# Designing a nanobody against an IS5 family transposase

An aspartate, a charged residue on strands rich in valine and leucine, marks the site considered here on an IS5 family transposase from Enterobacteriaceae.

Target sequence: TRGEIAHLVIDSTGLKVFGEGEWKVRKHGKERRRIWRKLHLAVDSNTHEVVCADLSLNNVTDSEAFPGLIRQTHRKIRAAAADGAYDTRLCHDELSRKKISALIPPRKGAGYWPGEYADRNRAVANQRLSGSNARWK

Starting nanobody: QVQLVESGGGLVRTGGSLRLSCAASGSISNSYLIKWYRQAPGLQREWIATILLSTLNIYASSVEGRFTGSRENEETVYLYLNNLEPEDTAVYYCEVYDVLRNLRYWGQGTQVTVSS

The two are predicted to dock like this:
Amino acid sequence: TRGEIAHLVIDSTGLKVFGEGEWKVRKHGKERRRIWRKLHLAVDSNTHEVVCADLSLNNVTDSEAFPGLIRQTHRKIRAAAADGAYDTRLCHDELSRKKISALIPPRKGAGYWPGEYADRNRAVANQRLSGSNARWK
Amino acid sequence: QVQLVESGGGLVRTGGSLRLSCAASGSISNSYLIKWYRQAPGLQREWIATILLSTLNIYASSVEGRFTGSRENEETVYLYLNNLEPEDTAVYYCEVYDVLRNLRYWGQGTQVTVSS
């Protein structure tokens, strides 16, 4: 069995894929309509292995897709890194529930969140004190 | 079916720079992960960079800060090598991983030689 994942990196991209158009494709034989999708990935930065992959409709936000993406693996994850698009309560709650350290930079101008977000709020405070990204890590 | 050709290698002095390219016979989809590896004489092949789906990249500690990967168009991916040292001498390879189809493609490599 595979061991613990020390550092997982989350990323996404938009892409065009061939797929069934919603209402027209099969009705008219071989006609196919391109559907815009997002590909979401979770990669183990130490082994370089793709651990999770998910395809969503283009209107699904990165943070909305995140819980389902992470739940694809049952391996223990120590820390997860992602860009500021994932700085949402949804993502932080999922990581906290799974006891995963969140390495997500707060968005510029981010405020504090009431509740059990001490680590995230510390990152906001550090970002405000430094005035730069150099020390928020 | 993707055929890959690496190029841009050559002889360069310590501190110099090179731009390697990985060219595909077809388009390089956003669903492809690009990985760069190198193999020095007598050593095992070493992973050095993964170019993720967006601009986010992962680098081996030995090259972080000096090497930068880029997806500049649908047919070519680049690896910029800066501040080269003799220890960077190796054959450099790109791998294209089609995540959706779980298919991997390799090129034949390009030689980089860094002299003192």
């Amino acid at each position: 069995t595979r061991g613990e994942i020390a550092h997982l990196v989350i990323d996404s991209t938009g892409l065009k894929v061939f797929g069934e158009g919603e209402w027209k494709v099969r009705k008219h034989g071989k006609e196919r309509r391109r559907i815009w999708r997002k590909l979401h990935l979770a990669v183990d930065s130490n082994t370089h292995e793709v651990v999770c992959a998910d395809l969503s409709l283009n209107n699904v936000t990165d943070s909305e897709a995140f819980p389902g993406l992470i739940r694809q693996t049952h391996r223990k994850i120590r820390a997860a890194a992602a860009d500021g698009a994932y700085d949402t309560r949804l993502c932080h709650d999922e990581l906290s529930r799974k006891k995963i350290s969140a390495l997500i930079p707060p968005r510029k101008g981010a405020g504090y969140w009431p509740g059990e977000y001490a680590d995230r709020n510390r990152a906001v405070a550090n970002q405000r004190l430094s005035g730069s990204n150099a020390r928020w890590k | 079916q993707v055929q890959l050709v690496e190029s841009g290698g050559g002889l360069v002095r310590t501190g110099g720079s090179l731009r390697l390219s990985c060219a595909a016979s077809g388009s390089i989809s956003n669903s492809y992960l690009i990985k760069w590896y190198r193999q020095a004489p007598g050593l095992q092949r070493e992973w050095i960079a993964t170019i993720l789906l967006s601009t986010l990249n992962i680098y081996a500690s030995s090259v972080e800060g000096r090497f930068t990967g880029s997806r500049e168009n649908e047919e070519t991916v680049y690896l910029y090598l800066n501040n080269l040292e003799p220890e960077d001498t190796a054959v450099y390879y790109c791998e294209v991983y089609d995540v959706l189809r779980n298919l991997r493609y390799w090129g034949q490599g390009t030689q980089v030689t860094v002299s003192s």

All structures and effects on binding are computed, and none has been tested in the laboratory. Numbering is sequential along each chain and follows no antibody scheme.

The aspartate is target Asp11. In the starting model it forms hydrogen bonds with CDR2 of the nanobody, through the backbone of Leu53 and both the backbone and side chain of Ser54. Hydrophobic binder residues cover target Val9, Leu39, Leu41 and Val43, while framework Trp47 rests against target His48 in a loop. Each variant is built on and compared with the reference, the best design so far.

## 1. Tyr32Arg

Binder Tyr32, in CDR1, has no stable contact with the target. Replacing it with arginine leaves predicted binding about the same, and the reference stands. The arginine finds no partner either, which probably explains why the added charge matters so little.

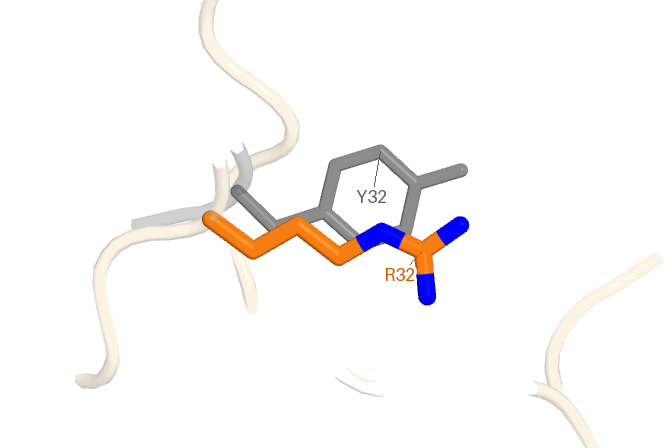
Tyr32Arg, with the old side chain gray and the new one orange; target residues, blue in other close-ups, are too distant to be drawn. Each close-up shows one of several predicted models, with close polar atoms joined by dashes; some don't hold up in repeat predictions, and the text doesn't count them.

## 2. Ser31Glu

Ser31 in CDR1 lies against target Leu15. The calculation is essentially indifferent to glutamate here, so serine stays. Glu31 touches the same leucine, whose side chain offers a carboxylate nothing to pair with.

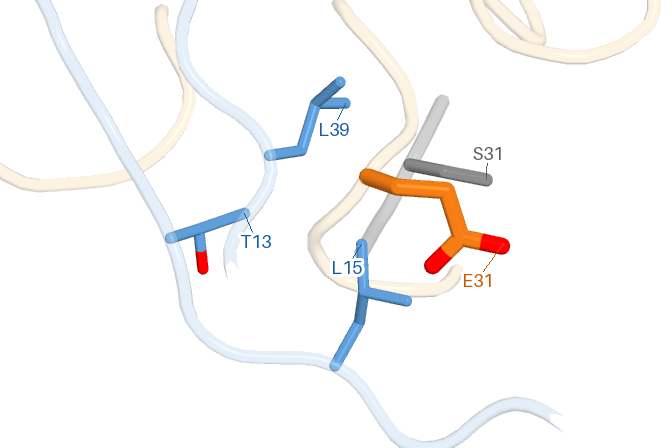
Ser31Glu beside target Thr13, Leu15 and Leu39.

## 3. Leu53Phe

Besides its backbone bond to Asp11, binder Leu53 contacts target Ser12, Thr13, Leu39 and Leu41. Phenylalanine is predicted to boost binding, and this variant becomes the reference.

Phe53 keeps the backbone bond and lies against Asp11, Ser12, Thr13 and Leu41, while binder Leu56 gains contact with target Ala82. The broad, flat ring plausibly covers these strands more fully than leucine does.

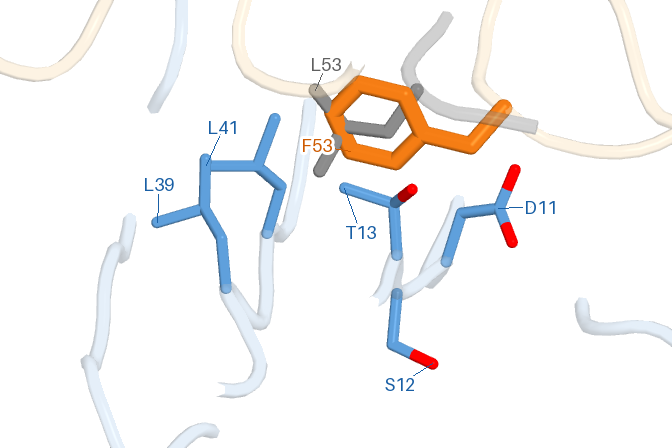
Leu53Phe with target Asp11, Ser12, Thr13, Leu39 and Leu41.

## 4. Arg101Ser

Arg101 in CDR3 makes no lasting contact with the target. Serine brings no appreciable change in computed binding and is not carried forward. It too stays clear of the target, so this position seems to contribute little.

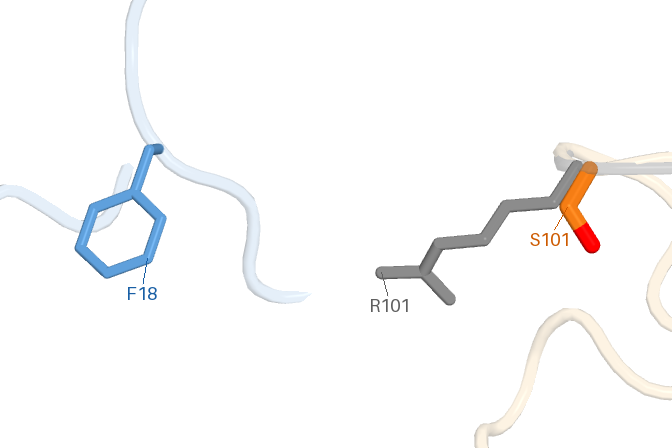
Arg101Ser with target Phe18.

## 5. Leu56Pro, Val99Thr and Leu100Arg

Leu56 in CDR2 contacts target Val9, Ala81 and Ala82. In CDR3, Val99 meets target Leu41 and Leu100 grazes Leu39. Changing them to proline, threonine and arginine is strongly disfavored by the calculation, and all three substitutions are dropped.

The variant cannot be placed reliably on the target. Proline may distort CDR2, and the other two bring polarity to a hydrophobic surface, but their effects cannot be separated.

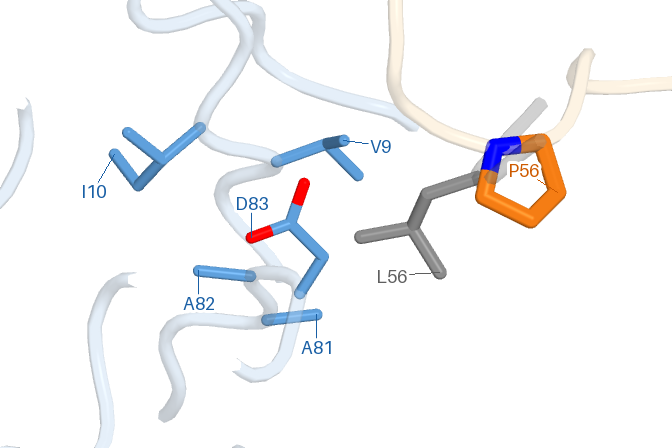
Leu56Pro near target Val9, Ala81 and Ala82.

## 6. Ser31Gly

In the current reference, binder Ser31 only brushes target Thr13, Leu15 and Leu39. Glycine is favored by the calculation and is carried forward. Its contacts are equally faint and do not explain the gain, though glycine may let CDR1 adopt a more comfortable backbone conformation.

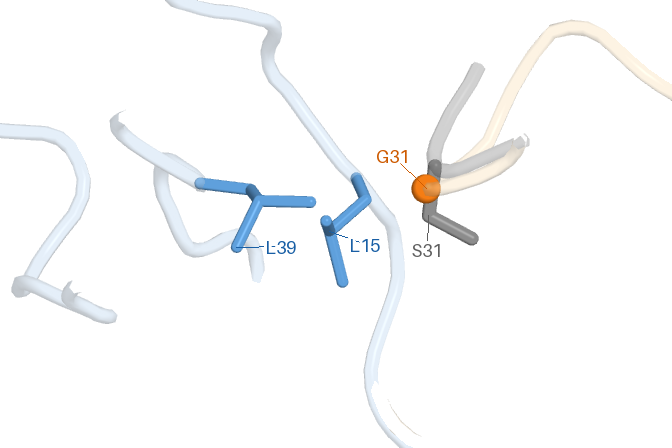
Ser31Gly beside target Leu15 and Leu39.

## 7. Phe53Thr

Binder Phe53 now spans target Asp11, Ser12, Thr13, Leu39 and Leu41. Threonine is predicted to diminish binding greatly, so the ring stays. No dependable binding geometry emerges, suggesting that a short, polar side chain leaves too much of this patch uncovered.

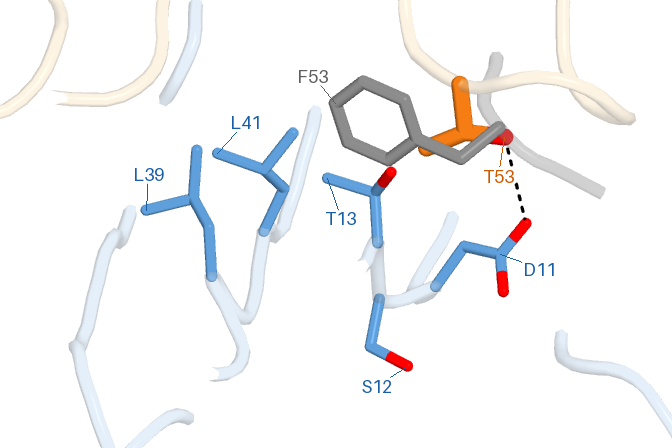
Phe53Thr with target Asp11, Ser12, Thr13, Leu39 and Leu41.

## 8. Phe53Leu

This substitution returns the original leucine to the patch under Phe53, now with Gly31 present. The calculation disfavors it, and phenylalanine remains.

Leu53 keeps the backbone bond and reaches the same target residues, but binder Leu56 loses target Ala82, mirroring variant 3. The ring's advantage may lie in a closer fit and in how it seats the rest of CDR2.

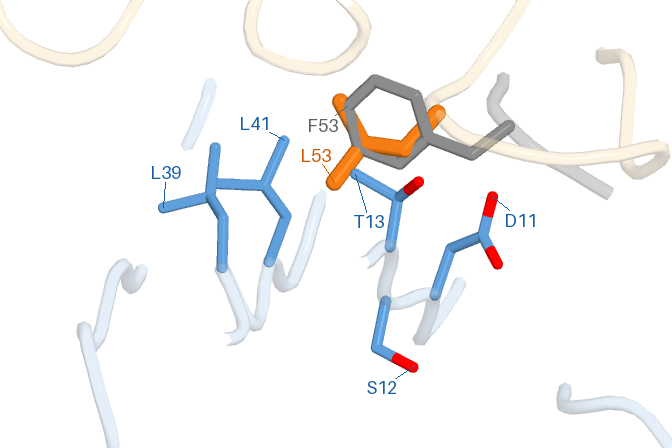
Phe53Leu among target Asp11, Ser12, Thr13, Leu39 and Leu41.

## 9. Leu52Phe, Phe53Ile and Ile58Met

Three CDR2 residues change: Leu52, which touches target Val9 and Asp11; Phe53, on its strand patch; and Ile58, which touches target Val9, Val43 and Ser45. The combination is predicted to diminish binding and is set aside.

Phe52 meets Leu41 instead, Ile53 reaches only Asp11 and Thr13, and Met58 loses Val9. Positions 53 and 54 both lose their backbone bonds to Asp11. New contacts, from binder Leu56 to Asp11 and binder Leu100 to target Leu55, apparently fail to compensate. No single substitution can be blamed.

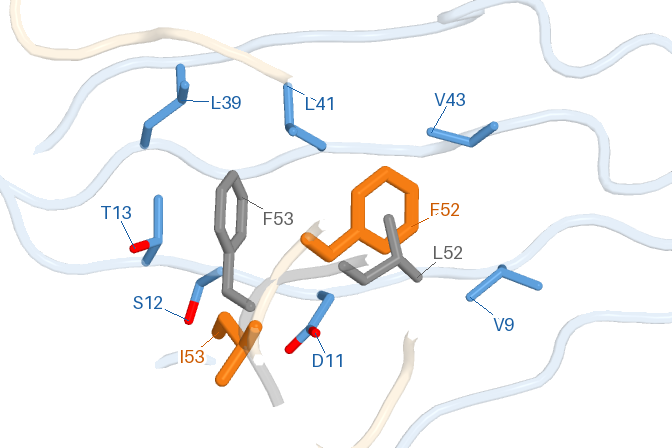
Phe53Ile and Leu52Phe with target Val9, Asp11, Thr13 and Leu41.

## 10. Leu33Glu

Leu33 in CDR1 rests on target Leu41. Glutamate is disfavored by the calculation, leaving the reference unchanged.

Glu33 gives up Leu41 and merely skims target Val43, His48 and Val50, while binder Ile58 loses Val43. The likely cost is trading a hydrophobic contact for a charge that prefers water.

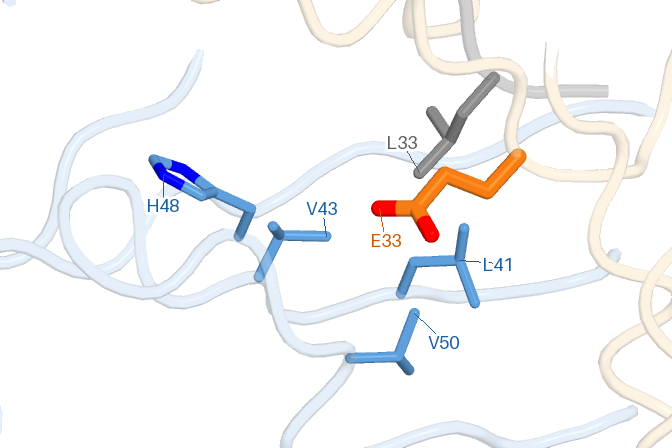
Leu33Glu with target Leu41, Val43, His48 and Val50.

## 11. Leu52Asp, Ser54Ala and Ile58Val

Binder Leu52 contacts target Val9 and Asp11, Ser54 hydrogen-bonds to Asp11, and Ile58 covers Val9, Val43 and Ser45. With aspartate, alanine and valine in their places, predicted binding falls sharply, and the variant is discarded.

The model gives no trustworthy placement. Asp52 could repel Asp11, alanine lacks the bonding hydroxyl, and valine has less reach than isoleucine. Any or all of these may contribute.

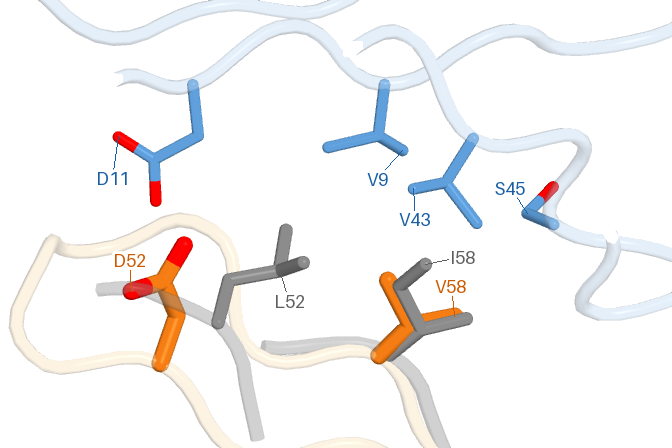
Ile58Val and Leu52Asp, overlaid on the reference pose, with target Val9, Asp11, Val43 and Ser45.

## 12. Lys35Ser

Lys35 in CDR1 donates a hydrogen bond to the backbone of target His48. Shortening it to serine is predicted to boost binding, giving a new reference.

Ser35 has no persistent target contact, but binder Val99 gains one with target Leu39. Immobilizing and partly burying a flexible, charged lysine may cost more than its hydrogen bond returns.

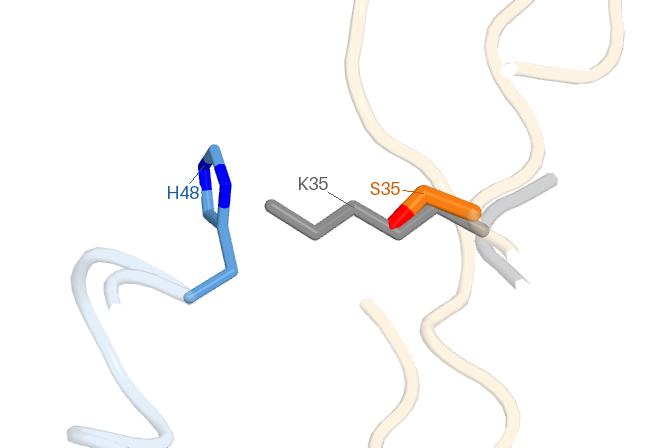
Lys35Ser near target His48.

## 13. Asn30Gly, Leu56Arg and Ile58Thr

Asn30 in CDR1 lies against target Leu15. In CDR2, Leu56 contacts target Val9, Ala82 and Asp83, and Ile58 contacts Val9, Val43 and Ser45. The calculation disfavors the three substitutions together, and none is kept.

The nanobody shifts on the target. Gly30 and Thr58 retain only glancing contacts, and Arg56 reaches target Lys137. Binder Thr55 picks up target Val9 and hydrogen bonds to Ile10 and Asp11, but Leu33, Leu52 and Phe53 lose target Leu41, Asp11 and Ser12, respectively. Reduced hydrophobic cover around Val9 may cause the shift, although no substitution is tested alone.

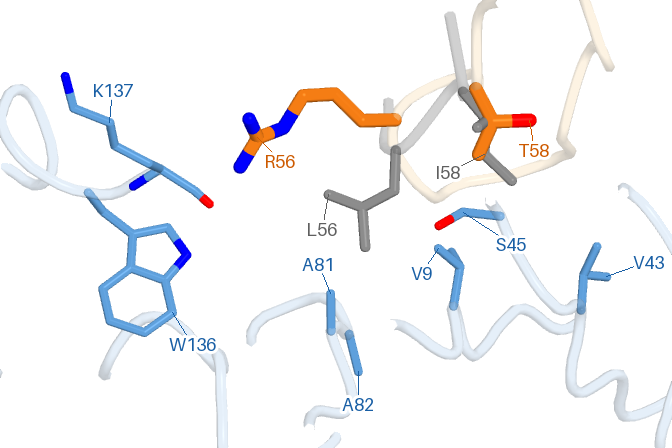
Leu56Arg and Ile58Thr with target Val9, Val43, Ser45, Ala82 and Lys137.

## 14. Phe53Val

In this reference, binder Phe53 covers target Asp11, Ser12, Thr13 and Leu41. Valine is heavily disfavored by the calculation and is not adopted.

Val53 preserves the backbone bond to Asp11 but packs against Thr13 alone, and binder Asn30 loses target Leu15. Hydrophobicity without sufficient reach appears inadequate here.

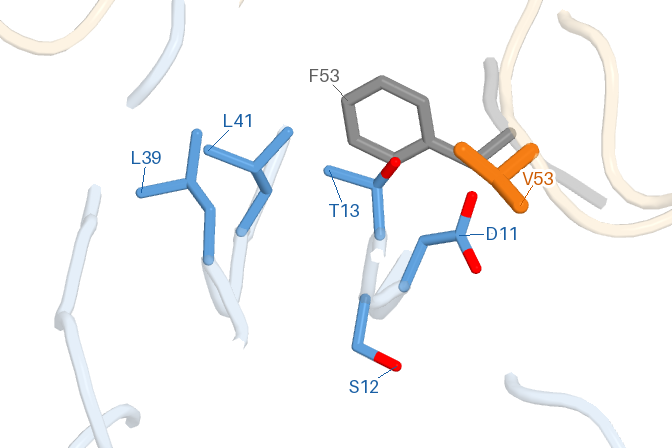
Phe53Val with target Asp11, Ser12, Thr13, Leu39 and Leu41.

## 15. Phe53Glu

Glutamate replaces the same ring, which lies directly against target Asp11. It is predicted to diminish binding severely, and the reference holds. The complex cannot be modeled with confidence, plausibly because a negative charge suits neither Asp11 nor the neighboring leucines.

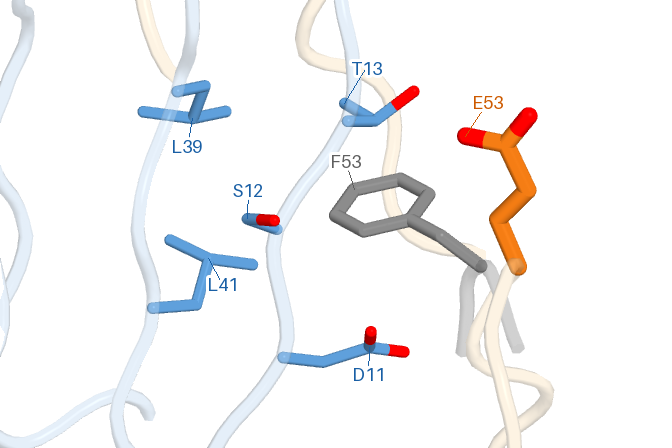
Phe53Glu, overlaid on the reference pose, with target Asp11, Ser12, Thr13, Leu39 and Leu41.

## 16. Phe53Gln

Glutamine puts a neutral amide on the patch that Phe53 covers. The calculation disfavors it, though less than glutamate or valine, and Phe53 is retained.

Gln53 only grazes Asp11 and Ser12 and lacks the backbone bond, while binder Leu33 loses target Leu41. Length and neutrality may soften the penalty, but a flexible amide seems a poor replacement for a ring.

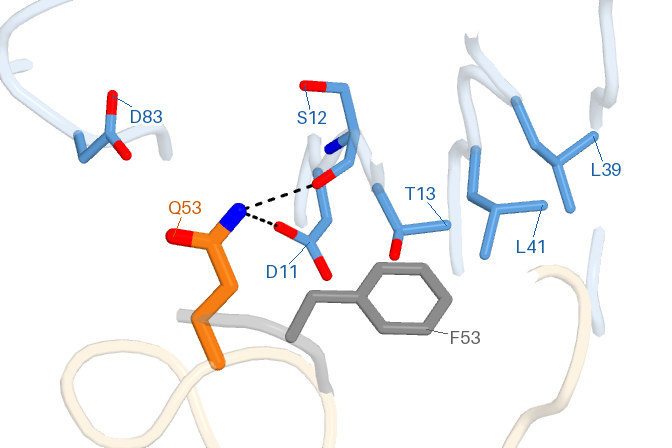
Phe53Gln near target Asp11, Ser12, Thr13 and Leu41.

## 17. Asn30Leu

Binder Asn30 sits against target Leu15. With leucine, predicted binding is roughly unchanged, so asparagine stays. Leu30 lightly touches target Thr13, Gly14 and Leu15, and binder Val99 loses target Leu39. Neither weakened contact appears decisive.

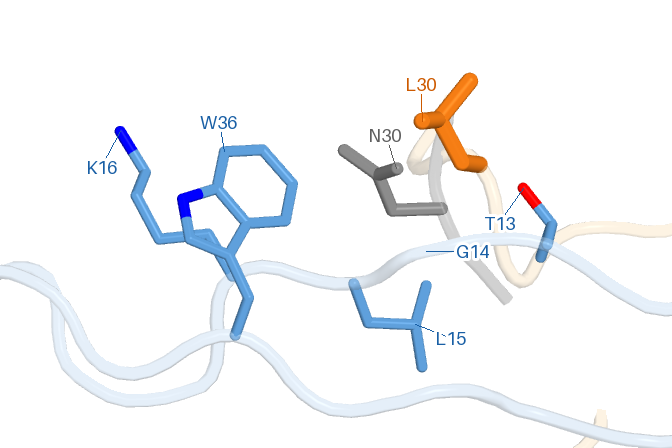
Asn30Leu beside target Thr13, Gly14 and Leu15.

## 18. Thr55Gly, Leu56Ile and Asn57Thr

In CDR2, Thr55 and Asn57 have no stable target partners, while Leu56 contacts target Val9, Ala82 and Asp83. The triple substitution is favored by the calculation and becomes the reference.

Gly55 and Thr57 also lack partners, and Ile56 only brushes Val9, so the new contacts arise elsewhere. Binder Asn30 trades target Leu15 for a hydrogen bond to the Gly14 backbone, and framework Tyr37 bonds to target His48. Binder Ile58 leaves Val9 and Val43 for His48. A reshaped CDR2 may let the nanobody settle differently, but the credit belongs to the set.

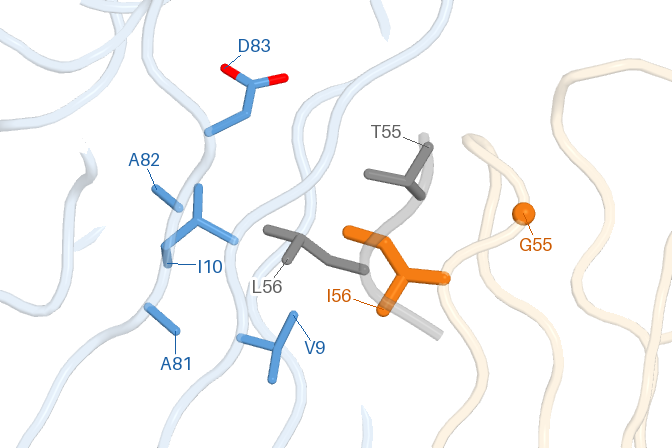
Leu56Ile and Thr55Gly with target Val9, Ala82 and Asp83.

## The resulting design

The best design overall is variant 18, which carries Ser31Gly, Lys35Ser, Leu53Phe, Thr55Gly, Leu56Ile and Asn57Thr. The calculation favors it strongly over the starting nanobody and models its interface with confidence.

Final sequence: QVQLVESGGGLVRTGGSLRLSCAASGSISNGYLISWYRQAPGLQREWIATILFSGITIYASSVEGRFTGSRENEETVYLYLNNLEPEDTAVYYCEVYDVLRNLRYWGQGTQVTVSS

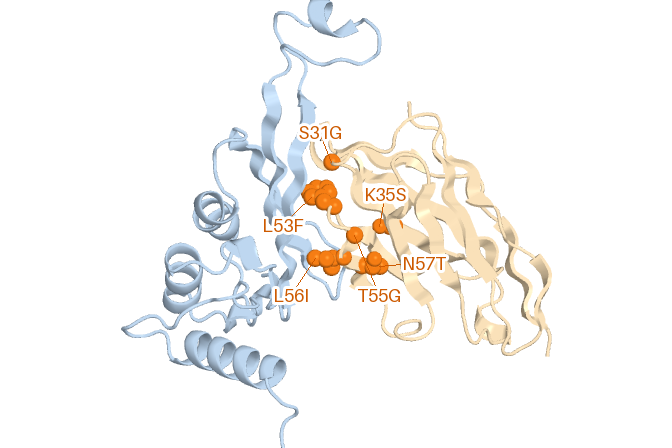
The final complex, with the target pale blue, the binder pale orange and side chains that differ from the start as orange spheres.

## What this target wants from a binder

The predictions favor a CDR2 anchored on target Asp11 by the backbone of positions 53 and 54 and the Ser54 hydroxyl. Position 53 does best with a large, flat, hydrophobic side chain. Phenylalanine beats leucine and glutamine, and far surpasses valine, threonine and glutamate.

Around this anchor, the favored model places binder Leu33 on target Leu41 and Leu52 on Val9 and Asp11. In CDR3, Tyr97, Val99 and Leu100 cover target Val50, Leu39 and Leu55. Binder Tyr37, Trp47 and Ile58 surround target His48, and Asn30 bonds to the Gly14 backbone, although leucine is tolerated there in an earlier reference. Among these supporting positions, only 33 has its hydrophobic preference backed by a single substitution.

Small residues are favored at binder positions 31 and 35, as is the Gly55, Ile56 and Thr57 combination, despite little direct contact. The predictions argue against short side chains at 53 and negative charge at 33 or 53. More tentatively, since the evidence comes from combined substitutions, they also discourage aspartate at 52, proline or arginine at 56, and changes that break the hydrogen bonds to Asp11.